Designing a minibinder against a Pseudanabaena pentapeptide repeat protein

The target is a pentapeptide repeat-containing protein from Pseudanabaena.

Target sequence: MKTFISSCLAILGTLGAISLTSYSELAFADPNHLRQVLQTRSCEGCDLVREKLSFANLRGANLRNANLFSADLKLSDLREANLIGAILDKADLRGADLTGADLTGAYMSEANFCGAIMPDGQKFTVGCPKPAK

Starting binder sequence: MTIEEFLDQLDEEQQEDVISGLEYMVQQGLPKVESEEELENNPVYQDVERKLVKHFADWLEEEGIEVDDFKKKFREASFDYLQEVRKAQ

Backbone model:
């Protein structure tokens, strides 16, 4: 118990000193690309792997060939977005609005579209969990 | 209504959705708002509220929850949360 507590204190001190740079930015995606897409809505070919983009306003964004593997896009606004050739494998798109988005050539294996509004304006319900009764 | 009281009315997935919206509001600088009226008129808040209402629409209907009542509770809870974040900064 005491050794575990001492190890936790050391980890907390380290996280306090380097928490912004040590874990998520180095392991998963380029943090400059996250800033770019959120600020400019233009991130063609960007590395956005596992990024948190839930609720993001990405209407009309240029995400052509972007790598969104396993990204969190829940409830994001992707209306009219260019997703041509984007990698959306394992991305979480639950409740996202993709009305008018272009998914031509996108990779979507294991992506979760449940409750999303698809490019044609219809809600995606195929293979989605049913409410408990 | 506090944020804790509001979340207690939701299932685990709904709580995660609400928390994600609150985190987005913090990221966008909303803890600076000083009143519920200022929050209600904020475009980022309005966008998050709209998205959650749309996302929960079937659930609200099934439970017989008025949309305006949900909006009021969400606004009160959001303001409570944002004030706590502001104090911690």
């Amino acid at each position: 118990m005491k050794t575990f507590i001492s190890s936790c204190l050391a980890i907390l001190g380290t996280l306090g000193a380097i928490s912004l740079t040590s874990y998520s930015e180095l392991a998963f995606a380029d943090p400059n690309h996250l800033r770019q897409v959120l600020q400019t809505r233009s991130c063609e070919g960007c590395d956005l792997v596992r990024e948190k983009l839930s609720f993001a306003n990405l209407r009309g964004a240029n995400l052509r060939n972007a790598n969104l593997f396993s990204a969190d896009l829940k409830l994001s606004d992707l209306r009219e977005a260019n997703l041509i050739g984007a990698i959306l494998d394992k991305a979480d798109l639950r409740g996202a609005d993709l009305t008018g988005a272009d998914l031509t050539g996108a990779y979507m294996s294991e992506a979760n579209f449940c409750g999303a509004i698809m490019p044609d304006g219809q809600k995606f319900t195929v293979g989605c969990p049913k409410p408990a009764k | 209504m506090t944020i804790e009281e509001f979340l207690d009315q939701l299932d685990e997935e709904q709580q995660e959705d609400v928390i994600s919206g609150l985190e987005y509001m913090v990221q966008q600088g909303l803890p600076k708002v000083e009143s519920e009226e200022e929050l209600e008129n904020n475009p980022v808040y309005q966008d998050v509220e709209r998205k959650l209402v749309k996302h929960f629409a079937d659930w609200l209907e099934e439970e017989g929850i008025e949309v305006d009542d949900f909006k009021k509770k969400f606004r009160e809870a959001s303001f409570d949360y944002l004030q706590e974040v502001r104090k911690a900064q």

All structures and binding effects here are predicted rather than measured, and they could be mistaken.

Is the binder with E13D, S20K and L52Q predicted to outperform the starting design? No, it falls far short, with no reliable binding pose. Originally, binder E13 forms a salt bridge with target R94, while S20 and L52 rest against target F55. The mutations shorten an acid, put a positive charge near target K52 and K74, and make an oily contact polar. Any of these could be responsible.

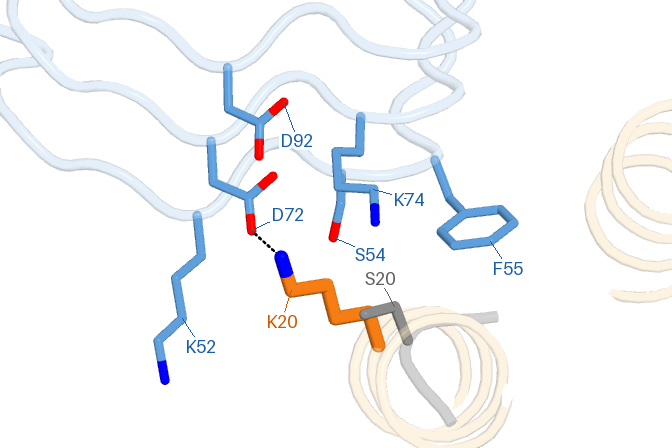
S20K near target K52, F55, D72 and K74, with the old side chain gray, the new one orange and target residues blue. These views use one predicted model apiece and draw its polar contacts as dashes; the discussion ignores those that don't recur across predictions.

Are E13A and K51L deleterious to predicted binding? Yes, severely. Binder A13 cannot keep the salt bridge to target R94. L51 lies against target F55 and L75 but lacks the lysine's hydrogen bond to the F55 backbone. Greasy contact and a new salt bridge from binder R50 to target D77 apparently do not replace these polar links.

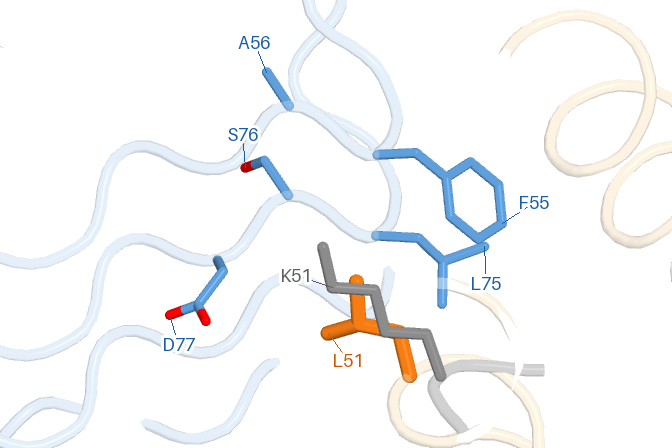
K51L beside target F55, A56, L75 and D77.

Gain, loss or no change from D11Q and K54R? A predicted gain, and both are carried forward. Binder loop position 11, previously without a steady contact, now meets target A132 and K133. In helix 4, position 54 trades a salt bridge with target D97 and contact with I117 for a hydrogen bond to the G95 backbone. Binder H55 also settles against G95. Either mutation could account for the gain.

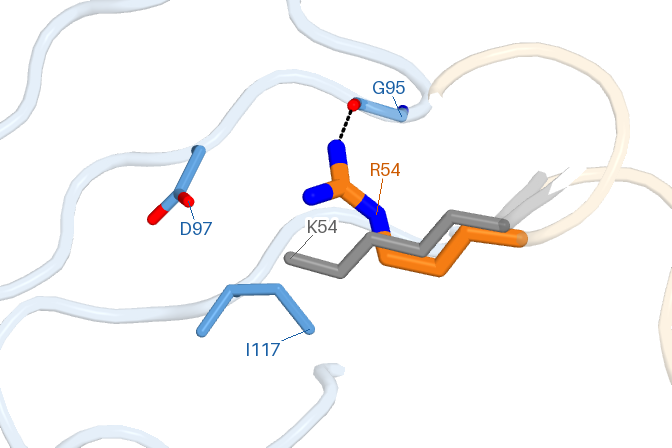
K54R with target G95, D97 and I117.

Should the variant with E13A and S20R be considered a downgrade from the best design so far? Yes, a predicted downgrade. The salt bridge to target R94 goes, and binder K51 and H55 lose their contacts with target L75 and G95, respectively. Binder R20 pairs with target D72 but also sits near the positive K74 and R94, so repulsion may offset that pairing.

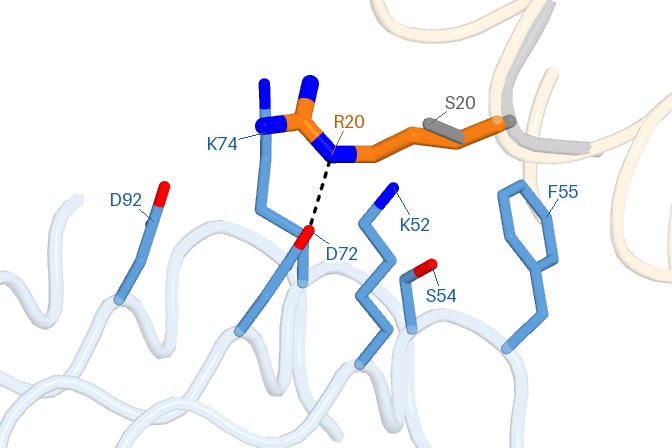
S20R among target S54, F55, D72 and K74.

Do R54L and H55T give a predicted advantage over the best design so far? No, the variant does much worse. Leucine cannot make the arginine's hydrogen bond to target G95, and the small threonine only grazes target L75, which histidine covered. The binder shifts, gaining a hydrogen bond from its K51 to the L75 backbone but losing the salt bridge from its D58 to target K123. This part of helix 4 seems to need side chains with reach.

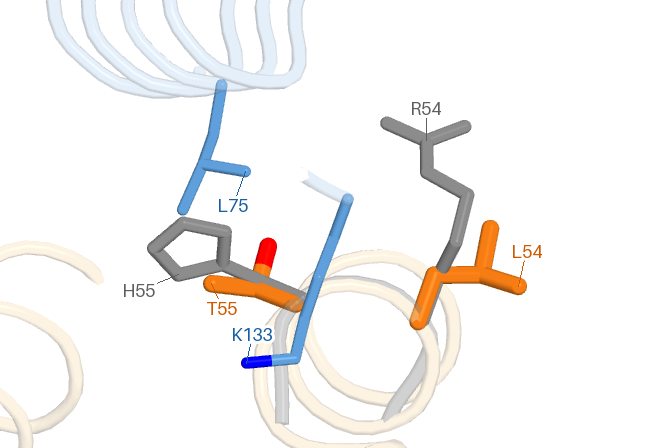
H55T and R54L near target L75 and K133, with the old binder laid onto the new pose.

Are S20I and W59V expected to harm binding? Yes, they are deleterious. Binder I20 lies against target F55 just as serine did, and position 59 has no steady target contact either way, so the contacts do not explain the loss. Removing a large tryptophan might weaken the binder's own fold.

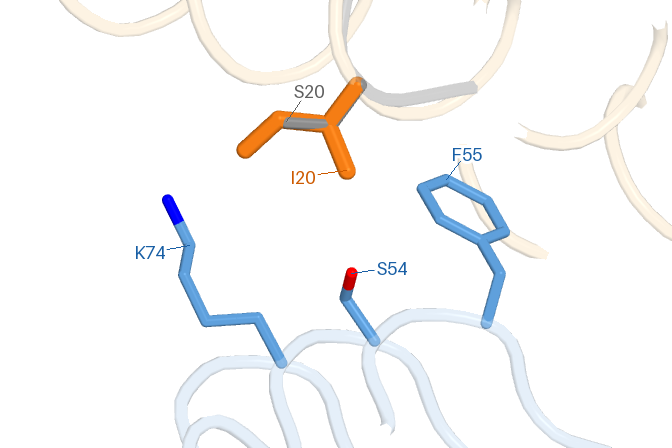
S20I beside target S54, F55 and K74, with the old binder laid onto the new pose.

Gain, loss or no change from Q11G and R54H? A large predicted loss. Glycine gives up the contact with target A132 and K133. The shorter histidine loses the hydrogen bond to target G95 and only brushes I117. Both contacts made by the previously accepted mutations vanish together, so their separate worth stays unknown.

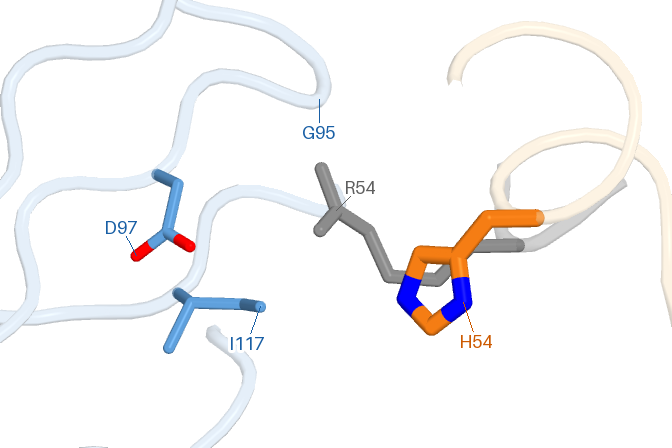
R54H with target G95, D97 and I117.

Do Q14N and K51A amount to a downgrade? Yes, in the prediction they do. Binder position 14 has no steady target contact before or after. A51 still touches target F55 but loses the backbone hydrogen bond and the contact with L75. The salt bridges from binder E13 to target R94 and from E23 to target K52 also disappear, suggesting that the long lysine helps seat the whole interface.

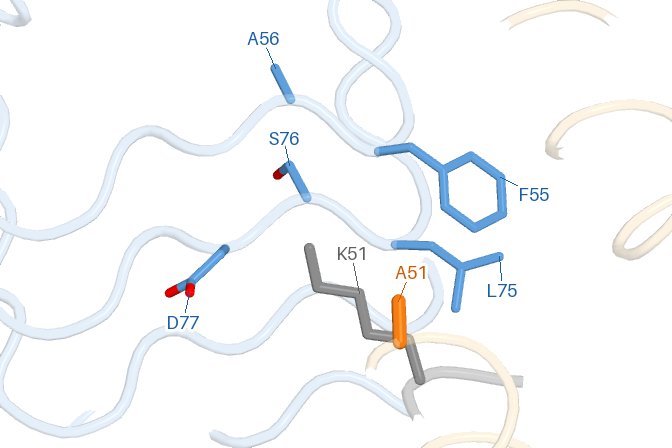
K51A beside target F55, A56 and L75.

Is it correct that the variant with Y24T and L52Q outperforms the best design so far? No, it is predicted to do far worse and finds no dependable pose. Binder Y24 in helix 2 and L52 in helix 4 both press on target F55. Smaller or more polar replacements probably leave that ring poorly covered. L52Q has now appeared in two variants without a reliable pose, though never alone.

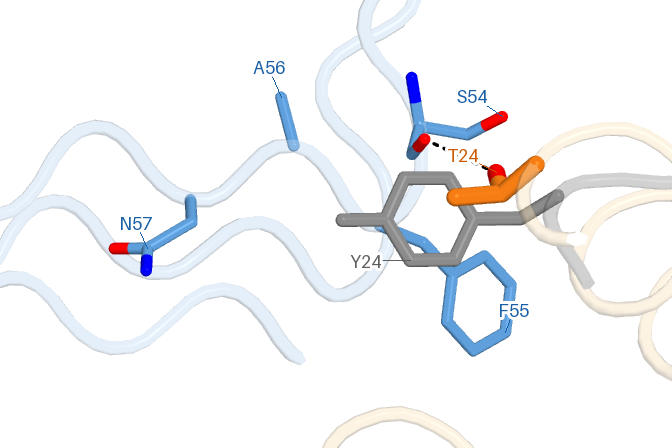
Y24T near target S54, F55, A56 and N57.

Are E16K and R54K detrimental to modelled binding? Yes, they are. Binder position 16 loses a faint contact with target K74, a lysine unlikely to welcome another. K54 loses the hydrogen bond to target G95, and binder K51 and H55 slip off target L75 and G95, respectively. This fits a preference for arginine at 54, although the charge reversal at 16 may contribute.

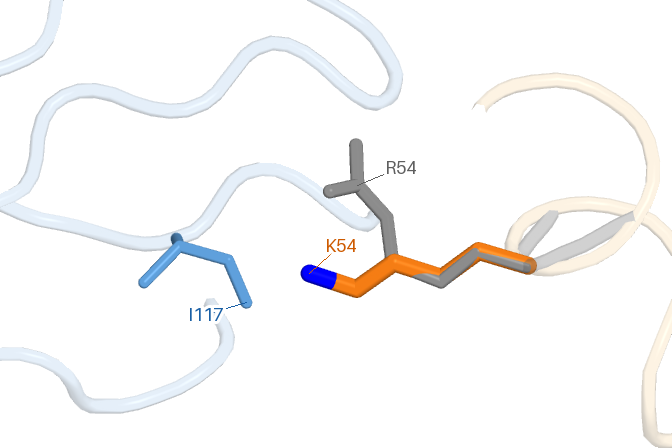
R54K near target I117, with the old binder laid onto the new pose.

Do Y24G and E62R bring a gain, a loss or no change? A large loss is predicted. Glycine removes the ring that lay on target F55 and can destabilize a helix, while binder R62 only skims target P131 to K133. Binder Q27 and Q28 find new backbone hydrogen bonds, but the salt bridge to target R94 and contacts with L75 are lost. The missing tyrosine is the likelier cause.

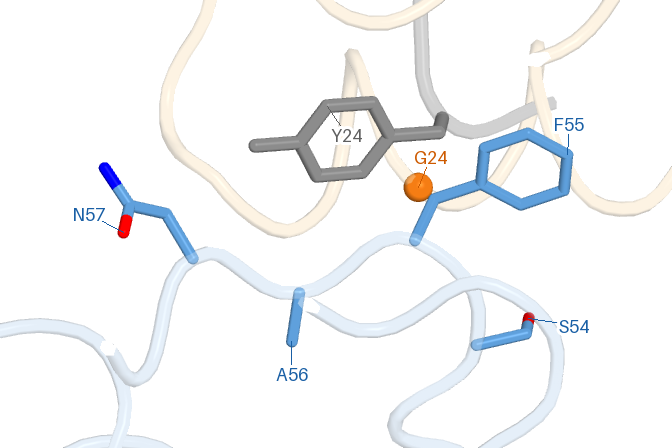
Y24G near target S54, F55, A56 and N57.

Is the variant with D17A and H55Y a step down from the best design so far? No, it is a predicted upgrade, and both mutations are kept. Binder Y55 retains the histidine's contacts with target L75 and G95 and extends to R94. A17 only lightly touches target F55 and L75, where aspartate lay against L75. Binder E16 gains a salt bridge to R94, and S20 a hydrogen bond to target K74. A larger ring and one less charge beside a leucine may both help.

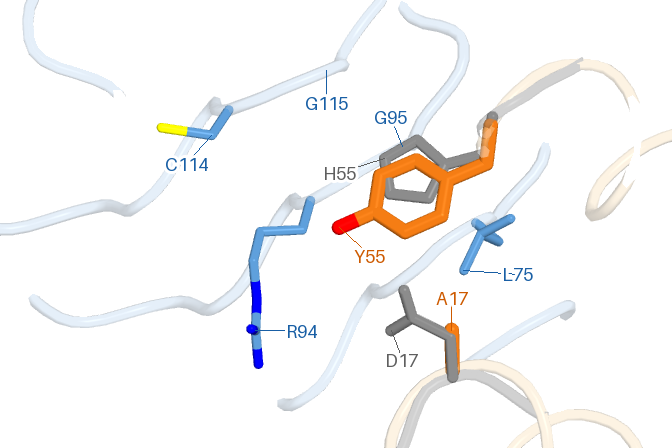
H55Y and D17A with target L75, R94 and G95, with the old binder laid onto the new pose.

Are A17L, V48L and Y55E predicted to beat the best design so far? No, they do far worse, leaving no convincing pose. Glutamate replaces the ring on target L75, R94 and G95 with a charge. The leucines add bulk where binder A17 and V48 sit by target F55. Lost aromatic contact and crowding are both plausible causes.

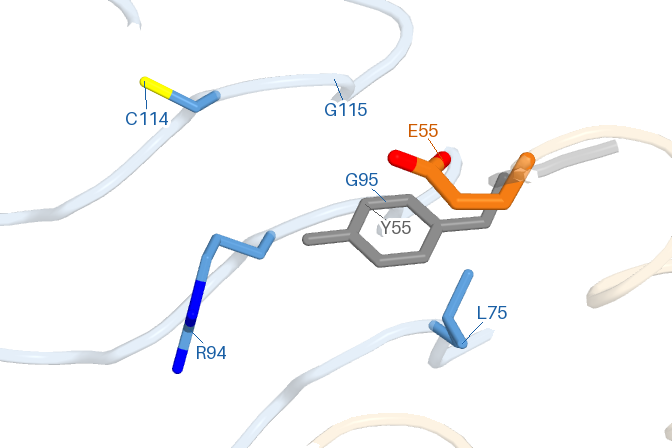
Y55E beside target L75, R94 and G95.

Are S20D and E63Y deleterious to predicted binding? No, they are about neutral, and neither is kept from this trial. Binder D20 forms salt bridges with target K52 and K74, where serine offered a hydrogen bond to K74, but it also lies near the negative D72. Binder Y63 newly touches target P131 and hydrogen bonds to its backbone. The pose shifts and picks up contacts with target F4, C8 and N57, yet these additions bring no net benefit.

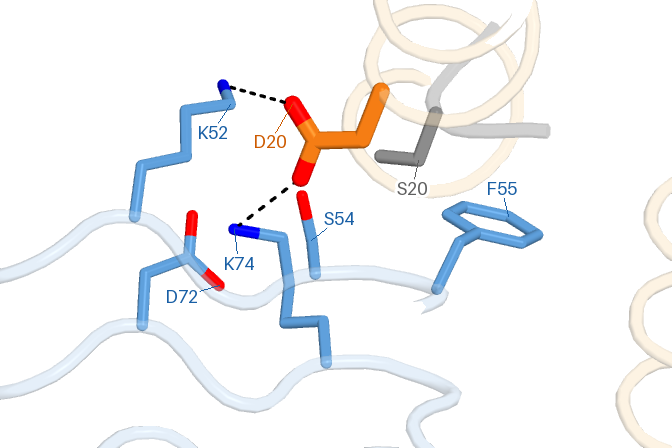
S20D among target K52, S54, F55, D72 and K74.

Gain, loss or no change from Q9T, S20D and P31L? A predicted gain, and all three are carried forward. Binder D20 again bridges target K52 and K74 and rests on S54 and F55. Positions 9 and 31 make no steady target contact before or after. The aspartate is the visible improvement, but it gave no net gain alongside E63Y, so either that mutation offset it or T9 and L31 help indirectly.

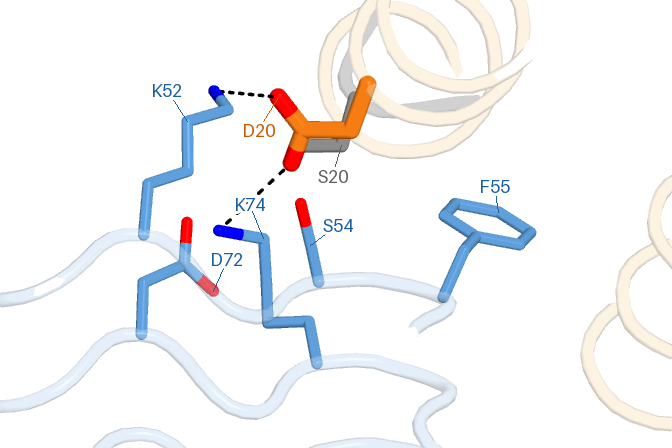
S20D with target K52, F55, D72 and K74.

Should D20N with E62D count as a downgrade? Yes, a computed downgrade. Asparagine keeps the shape of binder D20 and hydrogen bonds to target K74, but it cannot form the salt bridges, and a new one from binder E16 to K74 does not appear to compensate. D62 loses only slight contact with target P131 and K133, so the charge at 20 probably matters more.

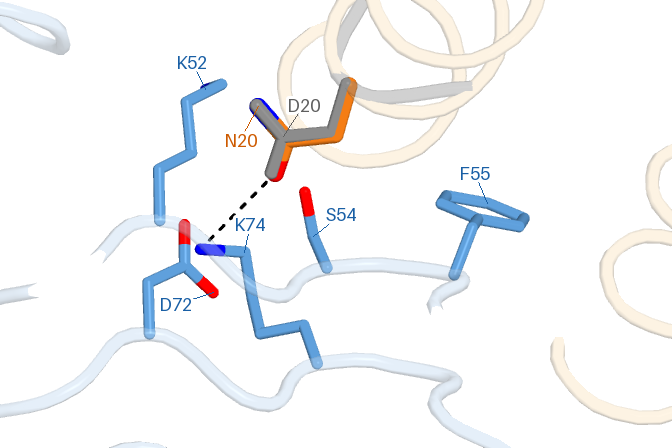
D20N near target K52, F55 and K74, with the old binder laid onto the new pose.

Does the variant with D20A, G21N and Q27F surpass the best design so far? No, it is predicted to be much poorer, without a trustworthy pose. Alanine removes the charge facing target K52 and K74. Binder G21 and Q27 only grazed target F55 and L38, respectively, and larger residues may not fit there. The causes cannot be separated.

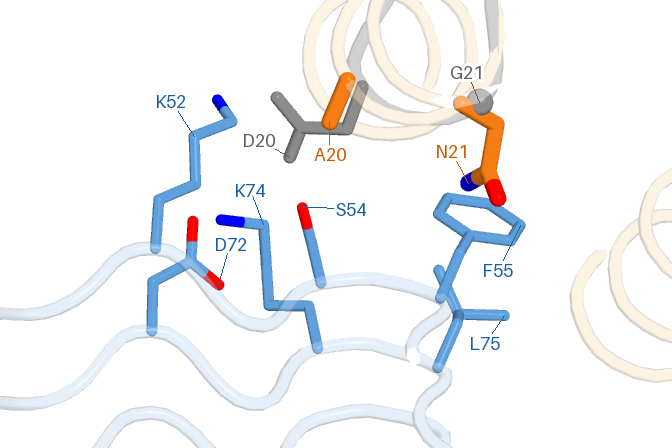
D20A and G21N near target K52, F55, K74 and L75, with the variant laid onto the earlier design's pose.

Are L52F and D58E harmful to predicted binding? Yes, they are deleterious. Binder F52 reaches target L75 as well as F55, and E58 keeps the salt bridge to target K123. Further contacts form with target A132 and the L75 backbone, while binder D20 loses touch with target S54. The contacts hardly explain the loss, though the extra bulk may strain the fit.

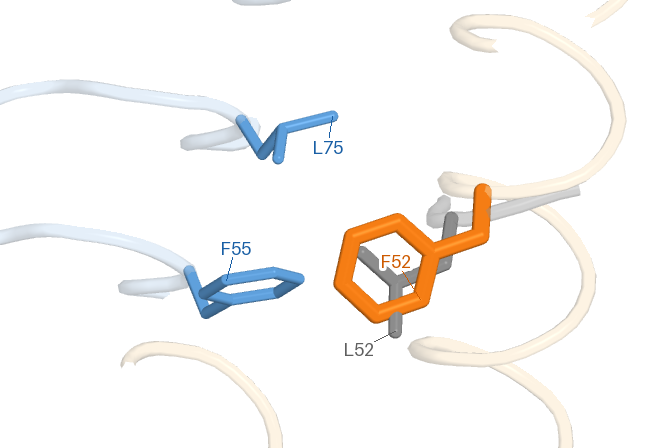
L52F against target F55 and L75.

The best design overall carries Q9T, D11Q, D17A, S20D, P31L, K54R and H55Y. It is predicted to bind far better than the starting design, with a confidently modelled interface.

Final binder sequence: MTIEEFLDTLQEEQQEAVIDGLEYMVQQGLLKVESEEELENNPVYQDVERKLVRYFADWLEEEGIEVDDFKKKFREASFDYLQEVRKAQ

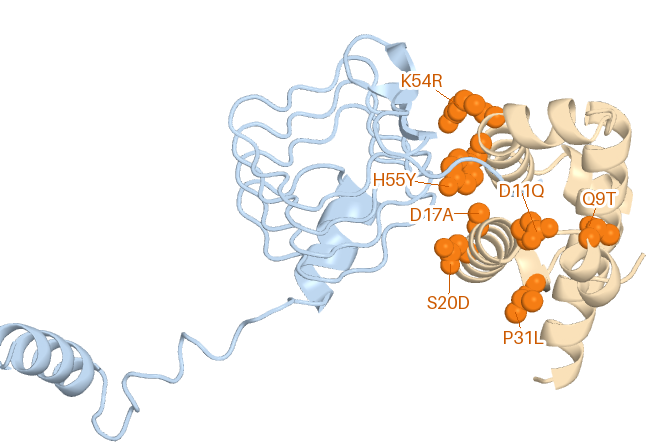
The final complex, with the target pale blue, the binder pale orange and side chains that differ from the start as orange spheres.

The predictions favor a binder that encloses target F55 and covers L75. That means an aromatic residue at binder position 24, moderate hydrophobic side chains at 48 and 52, a lysine at 51 that hydrogen bonds to the F55 backbone, and a tyrosine at 55 spanning target L75, R94 and G95. Around this core they favor acids facing the target's positive charges: E13 for R94, D20 for K52 and K74, E23 for K52, and D58 for K123. Binder Q11 and R54 also belong to the favored set, although their early contacts are not among the final design's main ones.

The predictions disfavor positive charge at binder position 20, removing or shortening the acid at 13, small or polar replacements at 24 and 52, and extra bulk at 17, 21, 48 or 52. Since the mutations came in groups, these preferences are inferences, and added contacts alone do not guarantee better predicted binding.